Researcher: This site on the Planctomycetota N-acetyltransferase YafP mixes aromatic side chains, exposed strand backbone and charges of both signs. A binder has to cover the greasy parts without stranding the polar ones.

The target is: MNSALQIRKFVSADGDSCHQLFYDTVRRVNCRDYSTVQVDAWAGAVLDAETWVRRFDGNSAYVVERDGAIVGFTDMTPDGYLDRLFVSADHQRQGIATMLLRAIKSAAKNDSLTRIHTQASITAKPFFLSRGFKIVAEQTVECLGVELTNFVMELTLRD

The starting 65-residue minibinder is: MPRARPLTEDDWRQAAEAAARRGWTSYEVELVRPRPGSDYEYLHVRAPDGRTVLVSLNDEVPMVF

The two are predicted to dock like this:
């Protein structure tokens, strides 16, 4: 079924739903490229949800809805750091990540930014490459004694 | 990243442990905040041969899906 997807600005009441979506997506989608131990370190049960939600404060942030449910979200700092972008495990490959990135690029241009940069998972790397991002560096991150690989990536914005 | 606080004894201990897990007997340590606008801190540990690891101090991974 192809119900209309709607994008809108994030509001604080969305925070808990976005946190749940993040948690669920990492465990159900990113397990494709990360082991169970790595997924638990990234989105473990001990993650402080209140602190995670407060990081939206001051950021350009958007949600995509379908039938009143949040199915994707993103946020970017005022200086062009794309901090989060996640799409529901049940709504993959429906153009939601593209919708979110388009909103982020528009916000960045409105703020006269020349660059967007991010730290992409192995899972997300192909999406960002296809959208014109370049790999700046591969990183090894250690969290709770577990190693994870991510990629520093950036996009130069054109007029 | 602009500024980092001075490394504490616990920070040095954590860097040493990360280096030891990798068999690095020599290394440099820098406190970094790879997530601008976040208070979350990491230790960037570098071996002389160029190998590195970013050690999370707040149980957080800087990563989009």
């Amino acid at each position: 079924m192809n119900s209309a997807l709607q994008i809108r600005k994030f509001v604080s009441a969305d925070g808990d739903s976005c946190h749940q979506l993040f948690y669920d997506t990492v465990r159900r989608v990113n397990c494709r490229d990360y082991s169970t131990v790595q997924v638990d370190a990234w989105a473990g049960a001990v993650l402080d949800a209140e602190t995670w939600v407060r990081r939206f404060d001051g950021n350009s942030a958007y949600v995509v809805e379908r039938d009143g449910a949040i199915v994707g979200f993103t946020d970017m700092t005022p200086d062009g750091y794309l901090d989060r972008l996640f799409v529901s495990a049940d709504h993959q490959r429906q153009g939601i990540a593209t919708m979110l990135l388009r909103a982020i690029k528009s916000a960045a241009k409105n703020d006269s930014l020349t660059r967007i940069h991010t730290q992409a998972s192995i899972t997300a790397k192909p999406f960002f490459l296809s959208r014109g991002f370049k790999i700046v560096a591969e990183q090894t991150v250690e969290c709770l004694g577990v190693e994870l690989t991510n990629f520093v990536m950036e996009l130069t914005l054109r007029d | 990243m602009p500024r980092a606080r001075p490394l504490t004894e616990d920070d040095w201990r954590q860097a040493a442990e990360a280096a030891a897990r990798r068999g690095w007997t020599s290394y440099e340590v820098e406190l970094v905040r790879p997530r601008p606008g976040s208070d979350y801190e990491y230790l960037h540990v570098r071996a002389p041969d160029g190998r590195t690891v970013l050690v999370s101090l707040n149980d957080e991974v800087p990563m989009v899906f």

Modeller: None of these binders has been made or assayed; all structures and binding effects are computed.

Researcher: Should I worry that p.Met63Trp might wreck binding?

Modeller: Binding is predicted to worsen. Met63, in the binder's tail, nestles against target Tyr34, Trp42, Ala120, Ser121 and Asn150. Tryptophan may be too bulky there, though the variant has no reliable pose to inspect.

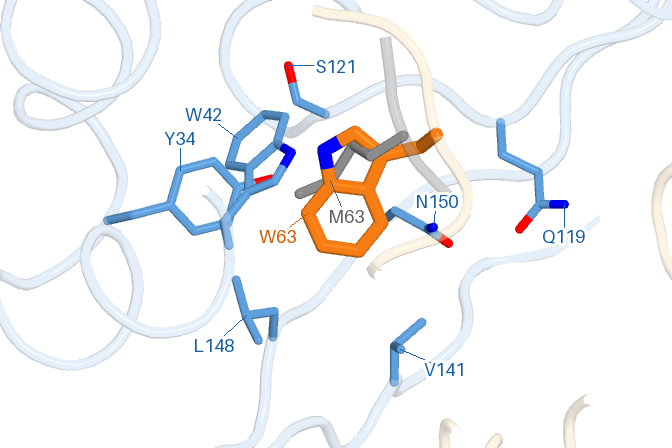
The p.Met63Trp site near target Tyr34, Trp42 and Asn150, with the old side chain gray, the new one orange and target residues blue. The close-ups each come from a single predicted structure, whose polar contacts are dashed; the text counts only contacts that most of the models share.

Researcher: Rate p.Arg22Asp as a modification.

Modeller: Very harmful, by prediction. Arg22, on the binder's first helix, forms salt bridges with target Glu142 and Glu147. The variant cannot be placed confidently, but aspartate would presumably turn that attraction into repulsion.

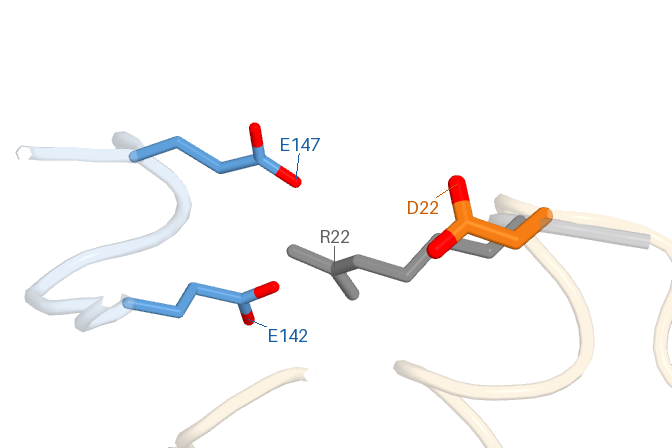
The p.Arg22Asp variant laid onto the earlier pose, beside target Glu142 and Glu147.

Researcher: How does p.Met63His bind compared with the incumbent, our best design so far?

Modeller: More weakly, in the model. Histidine keeps target Trp42 and Asn150 and adds Leu148, but loses Tyr34, Ala120 and Ser121. Despite gains elsewhere, a polar ring seems a poor substitute for flexible, greasy methionine.

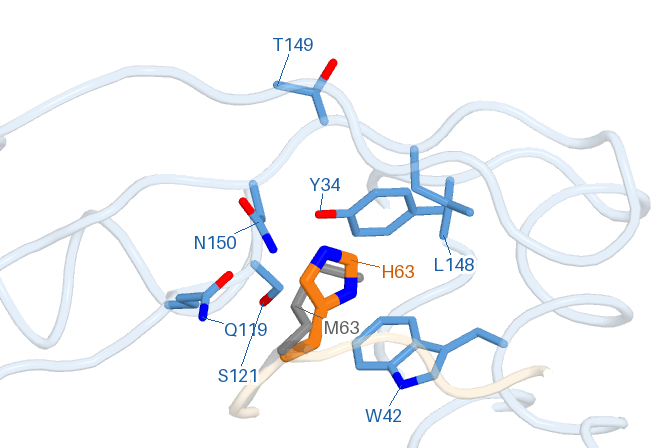
The p.Met63His site with target Trp42, Leu148 and Asn150.

Researcher: Does p.Val53Arg reduce affinity?

Modeller: Yes, predicted affinity falls sharply. Val53, on the binder's third strand, only grazes target Thr140 and Glu142. Arginine might seem suited to that glutamate, but no dependable pose emerges, and the contacts leave the loss unexplained.

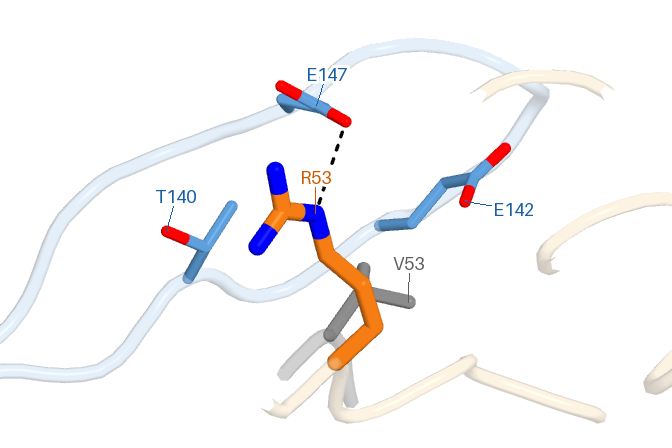
The p.Val53Arg site with target Thr140, Glu142 and Glu147.

Researcher: Does p.Arg35His bind less or more avidly than the incumbent?

Modeller: Far more avidly, by prediction, so it carries forward. The binder's loop arginine pairs with target Asp83 but sits near positively charged Arg55. Histidine gives up the salt bridge and rests on target Thr77 and Tyr81, plausibly relieving repulsion. Binder Pro34 also gains contact with target Tyr81, and binder Phe65 with target Phe127.

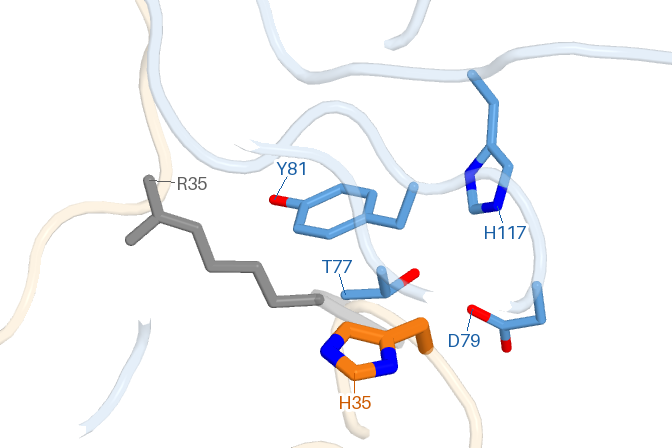
The p.Arg35His site with target Thr77 and Tyr81, the old binder laid onto the new pose.

Researcher: True or false: p.Leu54Ile strengthens binding.

Modeller: False; modelled binding gets much weaker. Binder Leu54, in the third strand, makes backbone hydrogen bonds with target Thr140 and Glu142 and leans on Val141. Branching nearer the backbone may spoil that fit, though the variant's pose is uncertain.

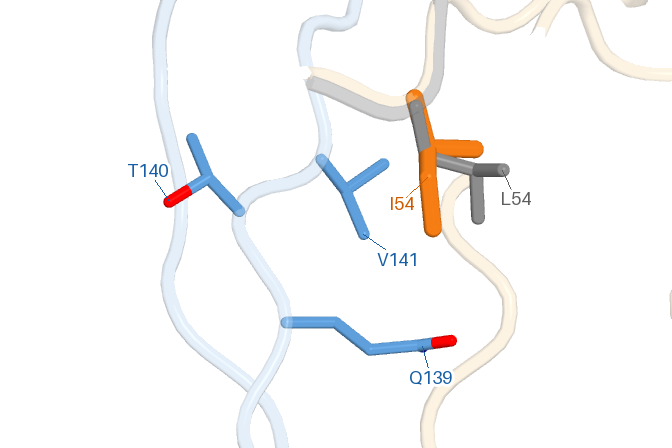
The p.Leu54Ile site with target Gln139, Thr140 and Val141.

Researcher: I'm worried p.Pro62Phe might wreck binding. Should I be?

Modeller: No, predicted binding is about the same, and the incumbent stays. The binder's tail proline touches target Gln119 and Val141, and its backbone bonds to Asn150. Phenylalanine lies against target Arg55 instead, while binder Pro34 and Tyr40 lose packing. These changes may cancel.

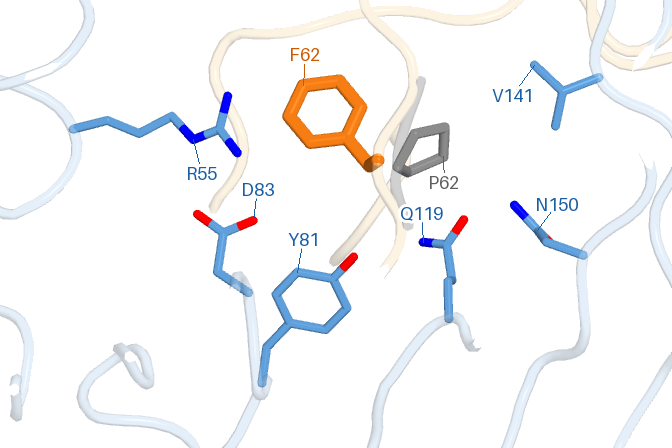
The p.Pro62Phe site with target Arg55, Gln119 and Val141.

Researcher: How do you rate p.Leu54Lys?

Modeller: Strongly harmful to predicted binding. Lysine hydrogen-bonds to target Gln139 and keeps the backbone bond to Glu142, but loses the Thr140 bond and Val141 packing. Together with isoleucine, it suggests that leucine's shape matters as well as its greasiness.

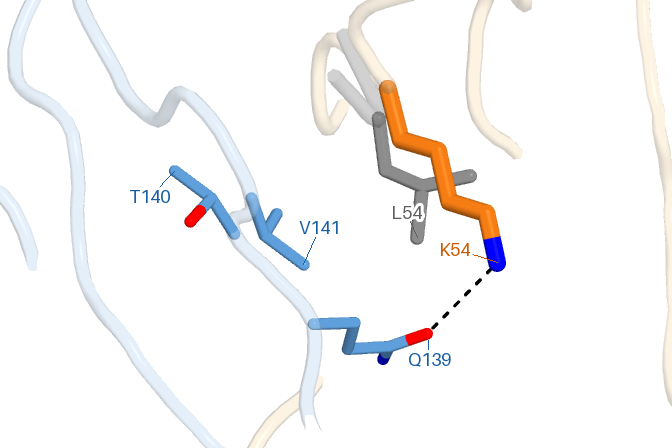
The p.Leu54Lys site with target Gln139, Thr140 and Val141.

Researcher: Describe how p.Met63Leu binds compared with the incumbent.

Modeller: Much more weakly, as computed, and without a trustworthy pose. Leucine is hydrophobic too, so I infer that the space between target Trp42, Ala120 and Asn150 prefers methionine's slender, unbranched chain.

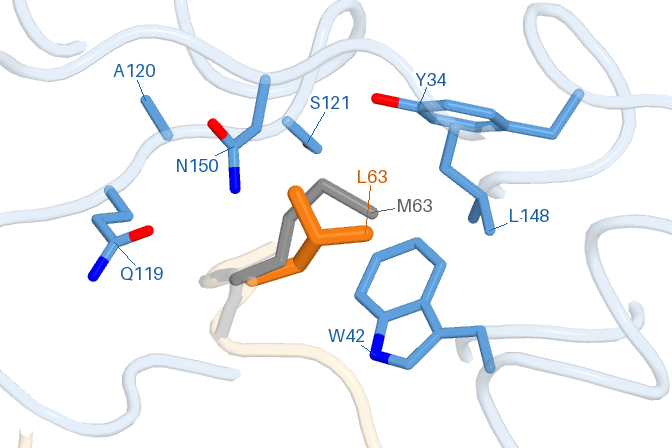
The p.Met63Leu site with target Trp42, Ala120 and Asn150.

Researcher: Does p.Val61Arg lower affinity?

Modeller: Yes, a large drop is predicted. Valine in the binder's tail touches target Trp42 and Cys143. Arginine keeps both, reaches Leu47 and bonds to the Trp42 backbone. However, binder Phe65 loses its backbone bond with target Ala124, and binder Asp59 and Met63 lose some packing. Accommodating arginine may unseat the tail.

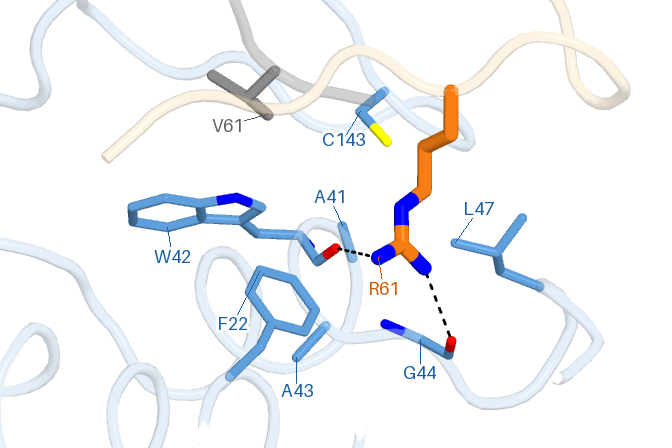
The p.Val61Arg site with target Trp42, Leu47 and Cys143, the old binder laid onto the new pose.

Researcher: Is binding less or more avid with p.Pro62Ser?

Modeller: More avid, in the model, and the edit joins p.Arg35His in the incumbent. Serine exchanges proline's contacts for hydrogen bonds to target Tyr81 and Asp83, while binder Asp39 gains a salt bridge with target Arg55. These polar gains apparently outweigh the tail's reduced packing against target Trp42 and Tyr34.

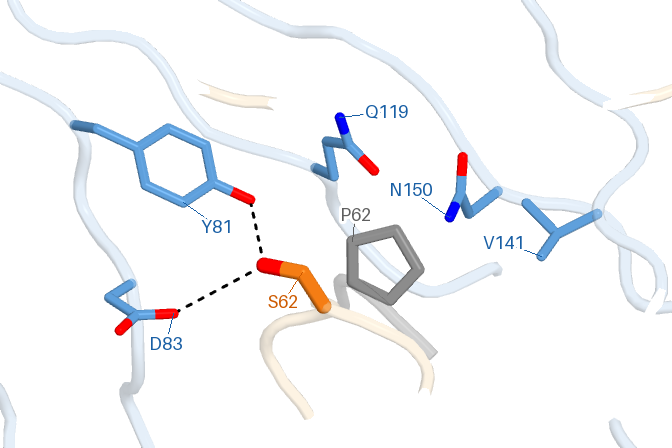
The p.Pro62Ser site with target Tyr81 and Asp83.

Researcher: True or false: p.Asp59Gly strengthens binding.

Modeller: True, predicted binding improves, and the edit is kept. The binder's loop aspartate rests on target Leu144, whereas glycine merely brushes Ala41, Val46, Cys143 and Leu144. Contacts alone don't explain the gain; removing a charge from greasy surroundings or freeing the backbone might.

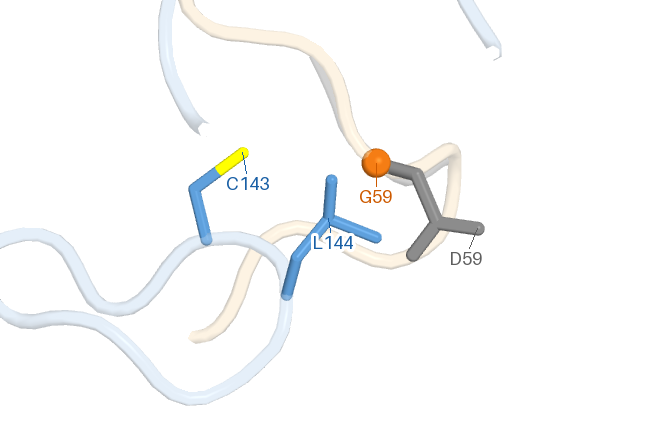
The p.Asp59Gly site with target Cys143 and Leu144.

Researcher: Should I be worried about p.Arg21Glu?

Modeller: Yes, binding is predicted to worsen greatly. Arg21, on the binder's first helix, forms a salt bridge with target Glu142. Glutamate puts like charges together instead, which probably accounts for the loss.

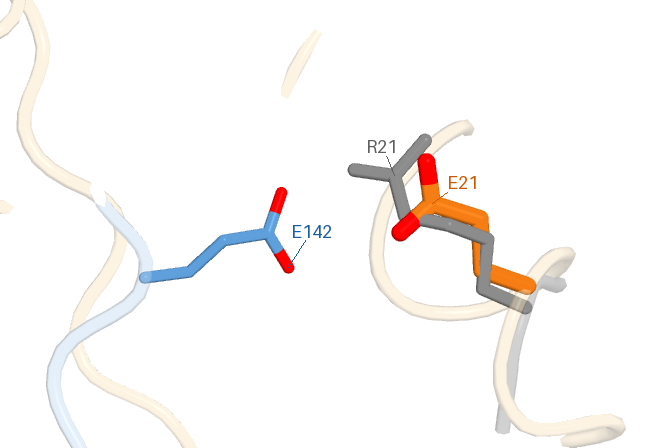
The p.Arg21Glu site with target Glu142.

Researcher: Rate p.Ser56Asn for its effect on binding.

Modeller: Very harmful, according to the prediction. Either residue on the binder's third strand pairs backbones with target Glu142 and touches Cys143, so local contacts offer no explanation. Elsewhere the tail gains some packing, but links to target Arg55, Leu47 and Tyr81 break, suggesting that the larger side chain shifts the fit.

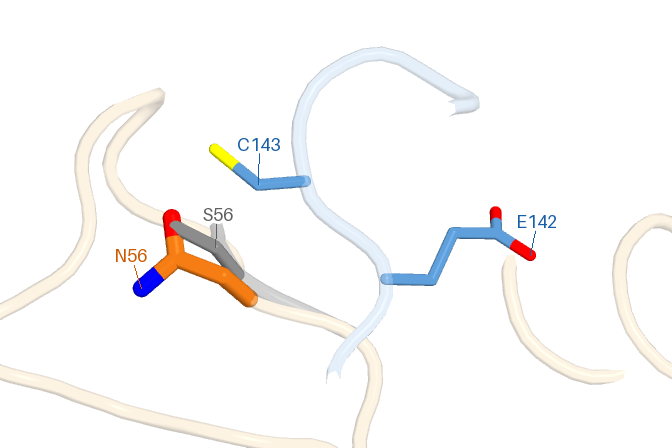
The p.Ser56Asn site with target Glu142 and Cys143.

Researcher: How does p.Phe65Trp bind relative to the incumbent?

Modeller: About equally, as modelled, so phenylalanine stays. Either ring at the binder's tip lies against target Leu85, Phe86, Ala124 and Phe127, with the same backbone bonds. Tryptophan also reaches target Ala97 and Thr123, so there seems to be spare room but little reward for filling it.

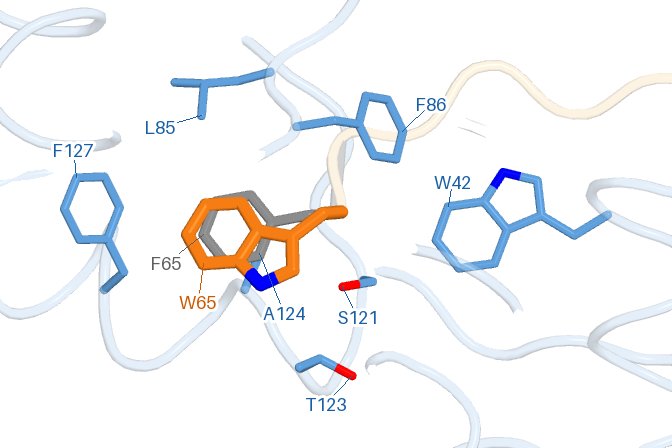
The p.Phe65Trp site with target Leu85, Phe86 and Phe127.

Researcher: Does p.Met63Ile reduce affinity?

Modeller: Yes, computed affinity decreases steeply. Isoleucine retains target Trp42, Ser121 and Asn150 but loses Ala120. Like the other replacements here, it may be unable to thread in as methionine does.

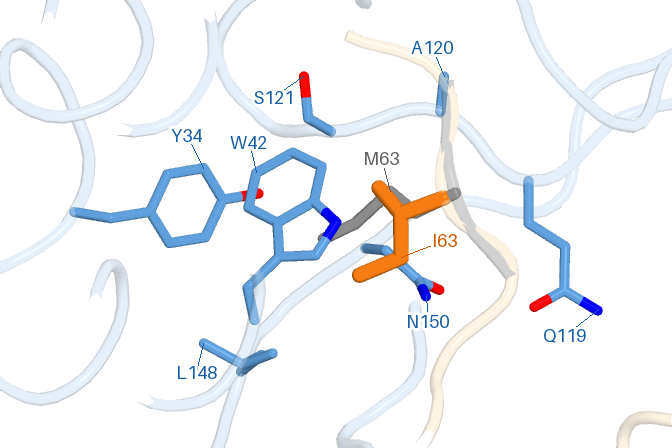
The p.Met63Ile site with target Trp42, Ala120 and Ser121.

Researcher: Does p.Tyr40Lys bind less or more avidly?

Modeller: About equally avidly, by prediction, so the incumbent stands. The binder's loop tyrosine lies against target Arg55 and hydrogen-bonds to it. Lysine keeps the contact but brings a like charge, and binder Ser62 loses its hydrogen bonds. Added tail packing against target Tyr34, Trp42 and Gln119 may compensate.

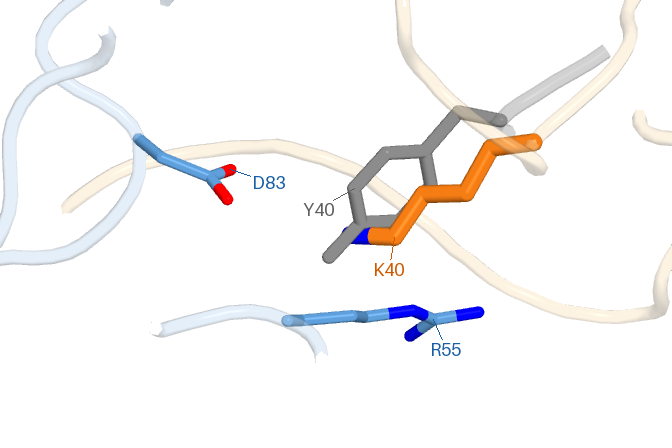
The p.Tyr40Lys site with target Arg55 and Asp83.

Researcher: Which design is best overall?

Modeller: The one carrying p.Arg35His+p.Asp59Gly+p.Pro62Ser. It is predicted to bind far better than the start, with a confidently modelled interface.

Its sequence is: MPRARPLTEDDWRQAAEAAARRGWTSYEVELVRPHPGSDYEYLHVRAPDGRTVLVSLNGEVSMVF

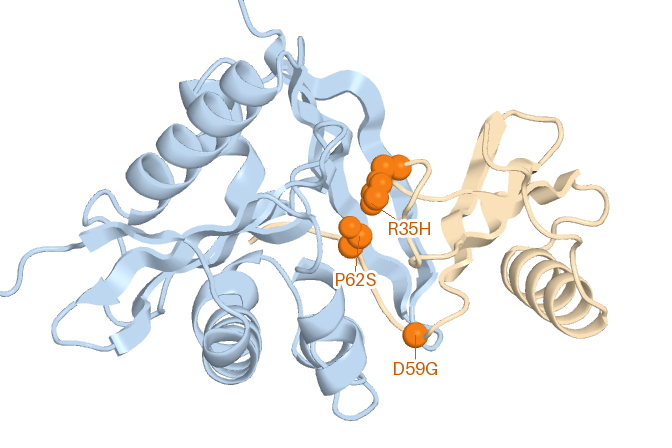
The final complex, with the target pale blue, the binder pale orange and side chains that differ from the start as orange spheres.

Researcher: What does this target want from a binder?

Modeller: The predictions favor a hydrophobic binder tail, with compact Val61, unbranched Met63 against target Trp42, and an aromatic residue at 65 against target Phe86 and Phe127. Binder Val64 adds packing and backbone bonds, though no trial varies it. Along target residues 140 to 143, they favor a paired binder strand bearing Val53, Leu54 and small Ser56, with binder Arg21 and Arg22 meeting the nearby glutamates.

In the binder's loops, they favor histidine over arginine at 35, glycine at 59 and hydrogen-bonding serine at 62, while position 40 tolerates lysine. They argue against acids at binder positions 21 and 22, long cationic chains at 53, 54 and 61, isoleucine at 54, asparagine at 56, and rings or branches at 63.